# Nanobody designs against an Enterobacteriaceae cytoplasmic protein

The target is a cytoplasmic protein from Enterobacteriaceae, possibly one domain of it: MMNALELQALRRIFDMTIEECTIYITQDNNSATWQRWEAGDIPISPEIIARLKEMKARRQRRINAIVDKINNRIGNNTMRYFPDLSSFQSIYTEGDFIEWKIYQSVAAELFAHDLERLC

Starting nanobody (VHH), numbered sequentially along the chain: EVKLVESGGGLVQPGGSLRLSCAASGFTYSIEDMGWYRQTPGKQRDLVADIFIEGGKYYGDSVKGRFTISRDNTKNTVYLQMNSLKPEDTAVYYCAANPAFEWGSYYWGQGTQVTVSS

Backbone model:
Amino acid sequence: MMNALELQALRRIFDMTIEECTIYITQDNNSATWQRWEAGDIPISPEIIARLKEMKARRQRRINAIVDKINNRIGNNTMRYFPDLSSFQSIYTEGDFIEWKIYQSVAAELFAHDLERLC
Amino acid sequence: EVKLVESGGGLVQPGGSLRLSCAASGFTYSIEDMGWYRQTPGKQRDLVADIFIEGGKYYGDSVKGRFTISRDNTKNTVYLQMNSLKPEDTAVYYCAANPAFEWGSYYWGQGTQVTVSS
Repeated sequence: MMNALELQALRRIFDMTIEECTIYITQDNNSATWQRWEAGDIPISPEIIARLKEMKARRQRRINAIVDKINNRIGNNTMRYFPDLSSFQSIYTEGDFIEWKIYQSVAAELFAHDLERLC
Repeated sequence: EVKLVESGGGLVQPGGSLRLSCAASGFTYSIEDMGWYRQTPGKQRDLVADIFIEGGKYYGDSVKGRFTISRDNTKNTVYLQMNSLKPEDTAVYYCAANPAFEWGSYYWGQGTQVTVSS
């Protein structure tokens, strides 16, 4: 299960506004409902919890894959950082908004741990 | 059907050179990284070199400075230029590819034998 504070934290981890979450995660453009979830006023939809947990799992799998390569003492420890969706799509042509946010969140975390420099 | 096809292996003398190629097909998404691993009988596969779609390159310590990895994203093909070959480079070389957005999934080729001996 996921509580209101965990929802708030996860949204910030992915650097998404509530509006973006309603466009790309719930796909209902209903910011009022999302706000009530983050306030703890109503329980979060189980389907949305499952989508968020899958996003979180995808994020962790990418971190693990990159950290494994770093632990094998390989490479220059540099990762691209994409300031907008179009720059991300210039490399990952099939990448959507959600994939971009997962990617950015991973890059930021690895930089924060001094594991990757950004370019 | 995902396929990775290696080519370019063979027998060379110490100090010689070989160029390996691996062509990838059947992937739904862009390939995040492609690379080469090598294995001798009874041992784990060791990373030789890896190259990411944005151009980042990674090498194992034993080949750094002697091997060069490169990639043609339009052909989904990775190359390994192996110079100054030594007997300890003898192994089966496997191509590997990790598709974007299916993180942690690796696809492998059948391998190509590289033998360095006089």

All structures and effects on binding described here come from computational prediction, not measurement.

1. E32I replaces an acidic side chain in the binder's CDR1 with a hydrophobic one. The starting nanobody cannot be placed reliably on the target, so Glu32 has no assignable contacts. The edit yields a binder predicted to grip about as firmly as the parent. Its position is still uncertain, and the edit is not kept.

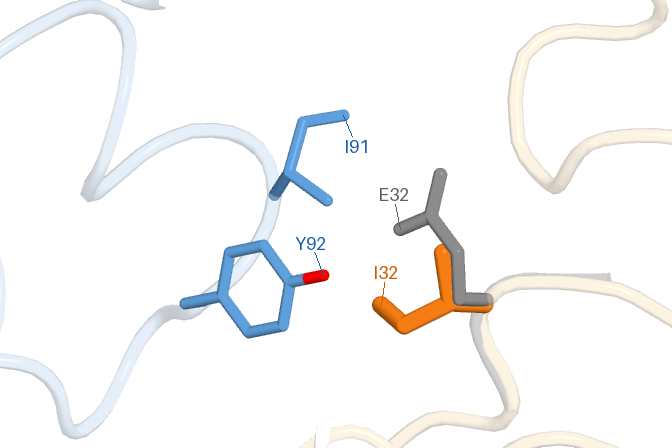
E32I near target Ile91 and Tyr92, with the old binder laid onto the new pose, the old side chain gray, the new one orange and target residues blue. In every panel, a dashed line is a polar contact in that particular model; the text follows the consensus of the predictions, so the two can differ.

2. E54Y puts an aromatic ring in CDR2 in place of binder Glu54, whose contacts are likewise unknown. The predicted binding verdict: worsened. Neither design has a dependable pose, so contacts cannot explain the difference, and the parent stays.

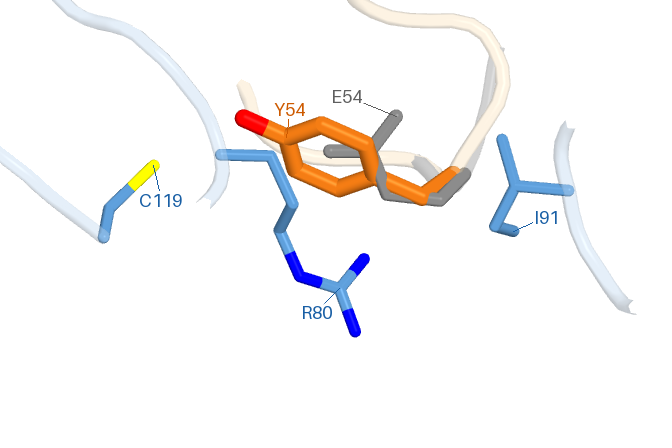
E54Y near target Arg80, Ile91 and Cys119, with the old binder laid onto the new pose.

3. E32D shortens binder Glu32, still without known partners, by one methylene and keeps its charge. In the model, this seems to enhance affinity greatly. The nanobody now takes a definite position, with Asp32 forming a salt bridge to target Arg62 and both hydrogen-bonding to and resting against target Tyr92. Since neither glutamate nor isoleucine achieves this, the site probably suits a short, acidic side chain. This design becomes the parent.

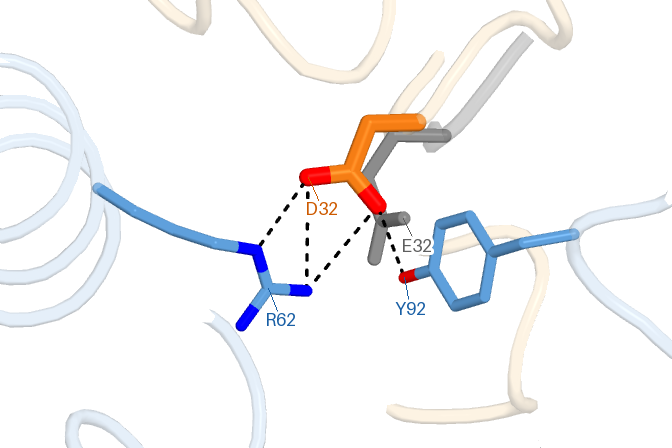
E32D with target Arg62 and Tyr92.

4. Y59D and F101E replace two binder aromatics with acids. In CDR2, Tyr59 only grazes target Asn72, Arg73 and Ile74. In CDR3, Phe101 lies against target Phe88, Tyr92, Glu94, Gly95 and Glu99, with a backbone hydrogen bond to Arg58. The pair yields a binder expected to grip far less firmly than the parent. It has no reliable pose and is dropped. Glu101 may be repelled by the target's glutamates, but the two edits' effects cannot be separated.

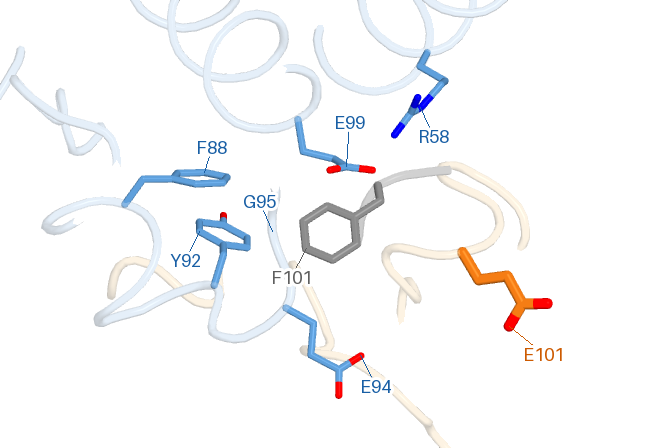
F101E laid onto the parent's pose, with target Arg58, Phe88, Tyr92, Glu94, Gly95 and Glu99.

5. E54D shortens binder Glu54, which in this parent leans on target Arg80 and hydrogen-bonds to its backbone. The computed verdict on binding: much worse. The model can no longer place the nanobody with confidence, and Glu54 stays. The charge is unchanged, so reach and shape probably matter here.

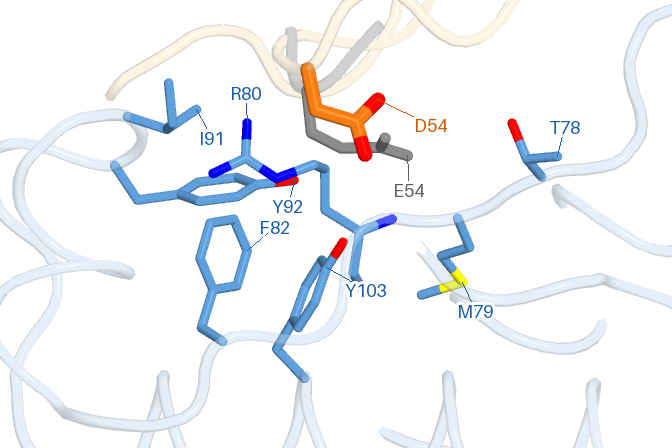
E54D laid onto the parent's pose, near target Met79, Arg80, Tyr92 and Tyr103.

6. Y58N removes the ring of binder Tyr58 in CDR2, which covers target Lys69, Ile70 and Arg73 and hydrogen-bonds to Glu116. The edit seems to diminish predicted affinity sharply. Asn58 touches target Arg73 and hydrogen-bonds to it and Asn77, while binder Asp50 gains a salt bridge to target Lys69. These polar gains apparently cannot replace tyrosine's broad contact, and the parent stays.

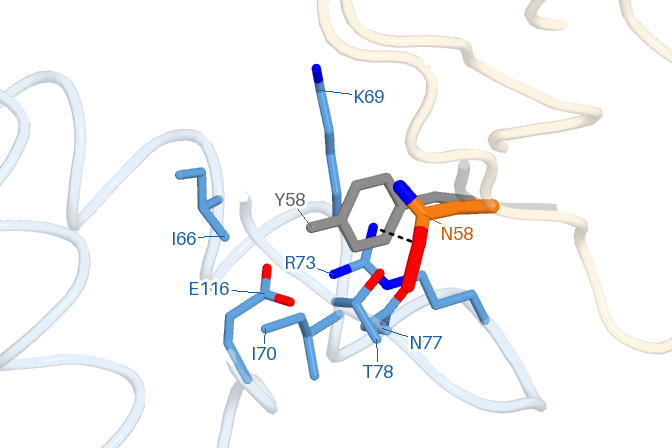
Y58N with target Lys69, Ile70, Arg73, Asn77 and Glu116.

7. F101W enlarges binder Phe101, which sits among target Phe88, Tyr92, Glu94, Gly95 and Glu99. The resulting binder is predicted to hold less firmly than the parent. Trp101 keeps most of that packing but loses target Glu94 and the backbone hydrogen bond to Arg58. Binder Glu102 also loses its backbone hydrogen bond to target Arg61, and binder Trp103 leaves target Ile102. The larger ring probably displaces CDR3, and Phe101 is retained.

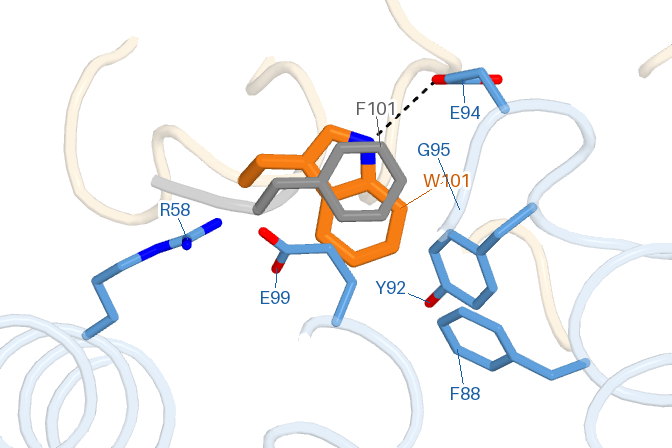
F101W with target Arg58, Phe88, Tyr92, Glu94, Gly95 and Glu99.

8. Y29I and Y106D replace binder Tyr29 in CDR1, which brushes target Glu94, and binder Tyr106 in CDR3, which hydrogen-bonds to target Lys69. The modelled binding verdict: greatly worsened. No trustworthy pose remains, and neither edit is kept. Aspartate may be too short to reach the lysine despite its complementary charge, though either edit could be responsible.

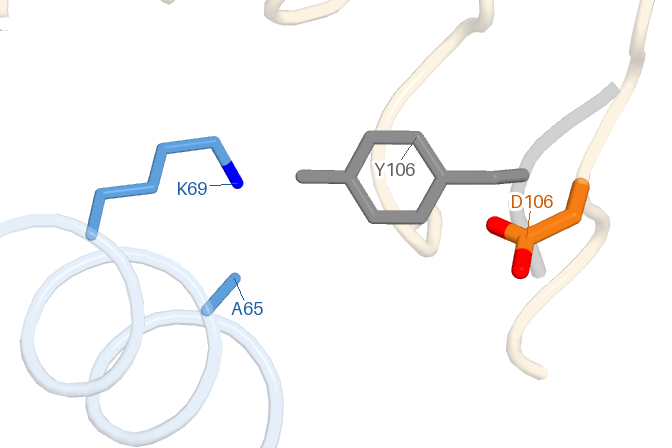
Y106D laid onto the parent's pose, with target Ala65 and Lys69.

9. F101M puts a flexible chain where binder Phe101 meets the target patch around Phe88, Tyr92 and Glu99. This appears to diminish computed affinity. Met101 packs only against target Glu99. Binder Asp32 stops packing against target Tyr92, and binder Glu102 loses its backbone hydrogen bond to target Arg61. Together with the tryptophan result, this suggests the patch prefers a flat ring of phenylalanine's size. The parent stays.

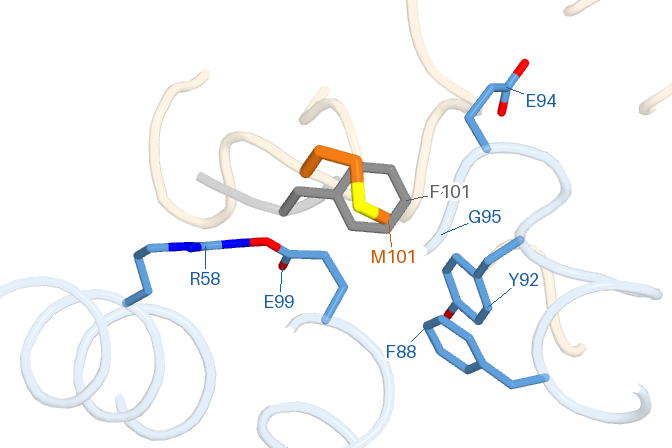
F101M with target Arg58, Phe88, Tyr92, Glu94, Gly95 and Glu99.

10. E54D and G104F shorten binder Glu54, the partner of target Arg80, and add a ring at binder Gly104 in CDR3, which lightly touches target Arg61. Together they yield a binder predicted to grip far less firmly than the parent. Its placement is uncertain, and both edits are dropped. E54D alone already causes a large loss, so this says little about Phe104.

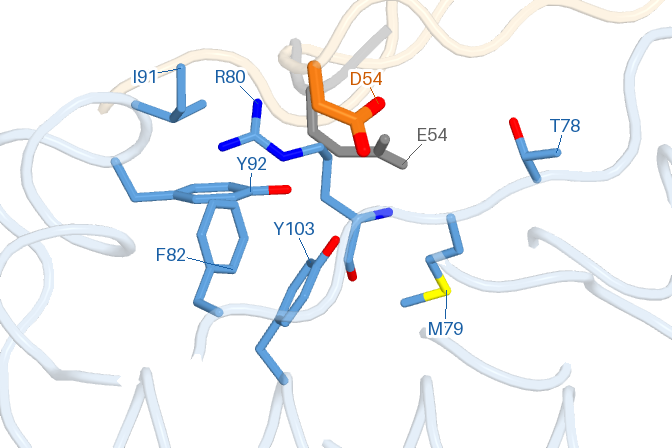
E54D from the paired edit, laid onto the parent's pose near target Met79, Arg80, Tyr92 and Tyr103.

11. F52I trims binder Phe52, a CDR2 ring lying against target Arg62, Ile66 and Lys69. The predicted verdict on binding: improved. Ile52 makes only glancing contact with target Arg62 and Tyr92, but binder Asp33 gains a salt bridge to that arginine. Removing the ring plausibly lets the charges approach, which may be worth more than the lost packing. F52I joins E32D in the parent.

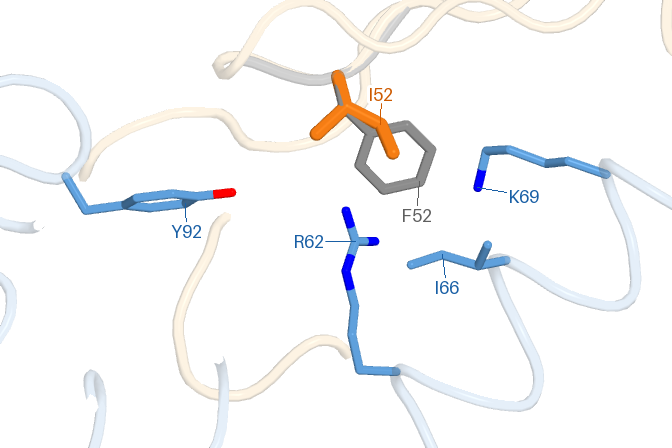
F52I with target Arg62, Ile66, Lys69 and Tyr92.

12. Y58H substitutes a smaller, more polar ring for binder Tyr58, which now contacts target Ile66, Lys69 and Ile70 and hydrogen-bonds to Glu116. The edit seems to cut modelled affinity severely. The design has no settled pose and is discarded. Like asparagine, histidine probably offers too little nonpolar surface and reach for this target helix.

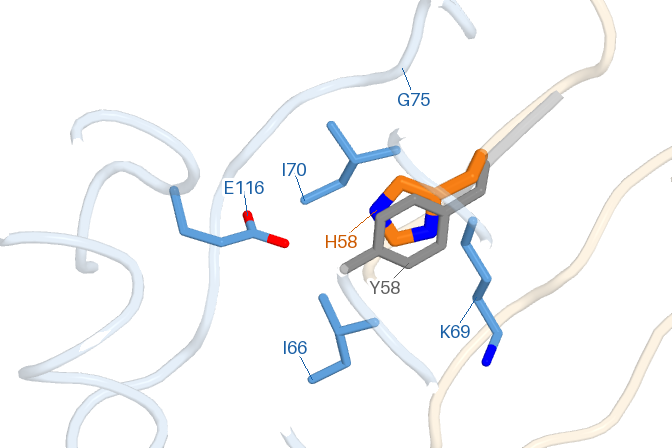
Y58H laid onto the parent's pose, with target Ile66, Lys69, Ile70 and Glu116.

13. D32Q lengthens and neutralizes binder Asp32, the partner of target Arg62 and Tyr92. It yields a binder expected to grip less firmly than the parent. Gln32 touches both residues and keeps the hydrogen bond to Tyr92, but the salt bridge is gone, as are the CDR3 backbone hydrogen bonds to target Arg58 and Arg61. Binder Glu54 gains hydrogen bonds to target Tyr92 and Tyr103, and binder Glu102 escapes the like charge of target Glu54. The lost charge pair and backbone bonds likely outweigh these gains, and Asp32 stays.

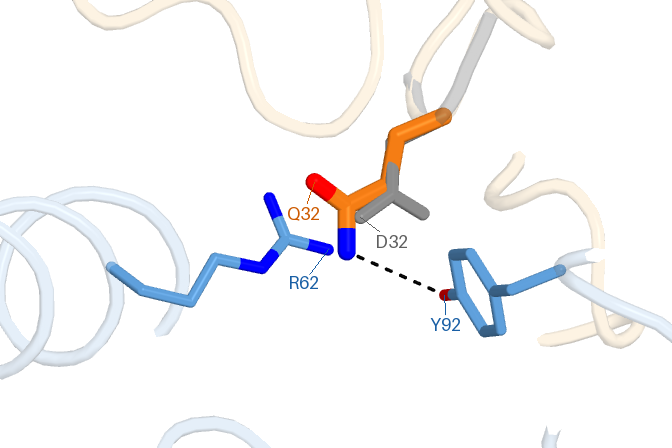
D32Q with target Arg62 and Tyr92.

14. I53W and K57H both alter the binder's CDR2, where Lys57 has no consistent partner and Ile53 rests on target Ile91 and Tyr92. The computed binding verdict: far worse. The pose becomes unreliable, and the parent stays. Tryptophan may be too bulky for the site, but neither edit is tested alone.

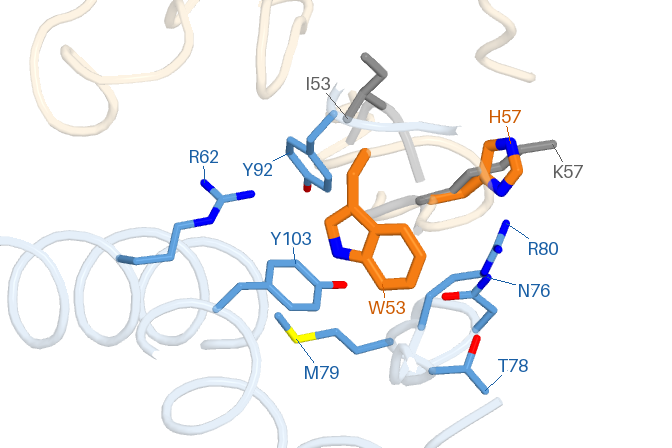
I53W and K57H laid onto the parent's pose, near target Arg62, Asn76, Arg80, Tyr92 and Tyr103.

15. S30V and Y59I introduce branched hydrophobic side chains. Binder Ser30 in CDR1 makes side-chain and backbone hydrogen bonds to target Glu94, while binder Tyr59 just skims target Arg73. The pair seems to enhance predicted affinity. Val30 gives up those bonds and settles against target Tyr92. Ile59 packs against target Ile74 and makes backbone hydrogen bonds with target Asn72. Closer packing and main-chain pairing probably help, although neither edit can be credited separately. Both are carried forward.

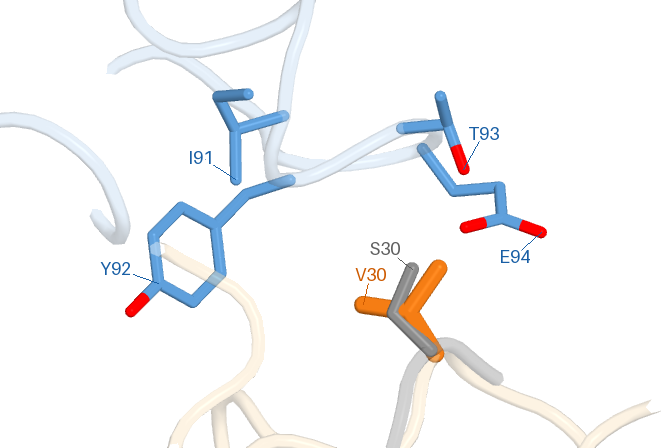
S30V with target Ile91, Tyr92, Thr93 and Glu94.

16. D33Q replaces binder Asp33 in CDR1, which now forms salt bridges with target Arg62 and Lys69. The edit yields a binder predicted to hold far less firmly than the parent. The model finds no dependable placement, probably because a longer, neutral amide cannot pair with those positive charges as aspartate does. Asp33 stays.

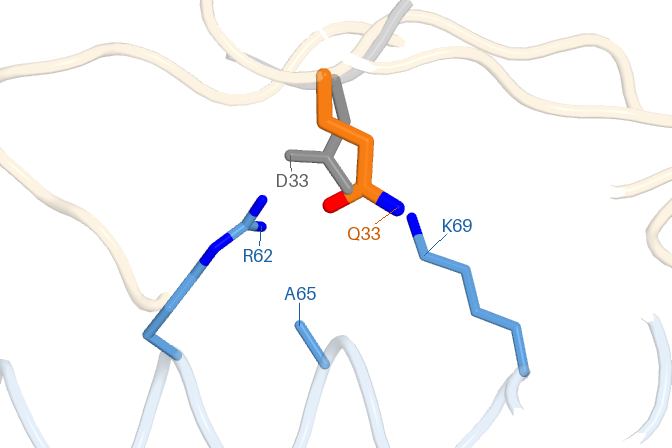
D33Q laid onto the parent's pose, with target Arg62, Ala65 and Lys69.

The best overall is design 15, carrying S30V, E32D, F52I and Y59I. Its interface is modelled with confidence, and it is predicted to bind far better than the starting nanobody.

Final sequence: EVKLVESGGGLVQPGGSLRLSCAASGFTYVIDDMGWYRQTPGKQRDLVADIIIEGGKYIGDSVKGRFTISRDNTKNTVYLQMNSLKPEDTAVYYCAANPAFEWGSYYWGQGTQVTVSS

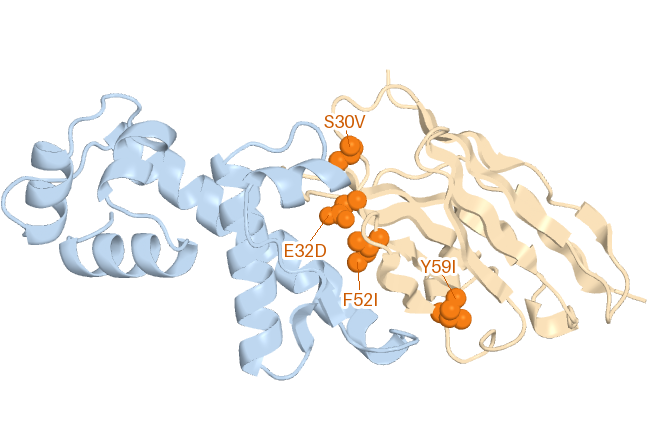
The final complex, with the target pale blue, the binder pale orange and side chains that differ from the start as orange spheres.

Against this target, the predictions favor short acids at binder positions 32 and 33, facing target Arg62, with Asp33 also reaching target Lys69. Nearby at binder position 52, they prefer isoleucine to phenylalanine, perhaps because it leaves room for charge pairing. They also favor two particular binder rings: Phe101 against target Phe88 and Tyr92, and Tyr58 beside target Lys69. At binder position 54, next to target Arg80, glutamate fares best of the residues tried.

With less certainty, because the evidence comes from paired edits, the predictions favor branched hydrophobic residues at binder positions 30 and 53 around target Tyr92, and at binder position 59 against target Ile74. The same caution applies to keeping binder Tyr106 for its hydrogen bond to target Lys69. The binder edits they disfavor are neutralizing Asp32 or Asp33, shortening Glu54, shrinking Tyr58, and exchanging Phe101 for a larger ring or a flexible chain.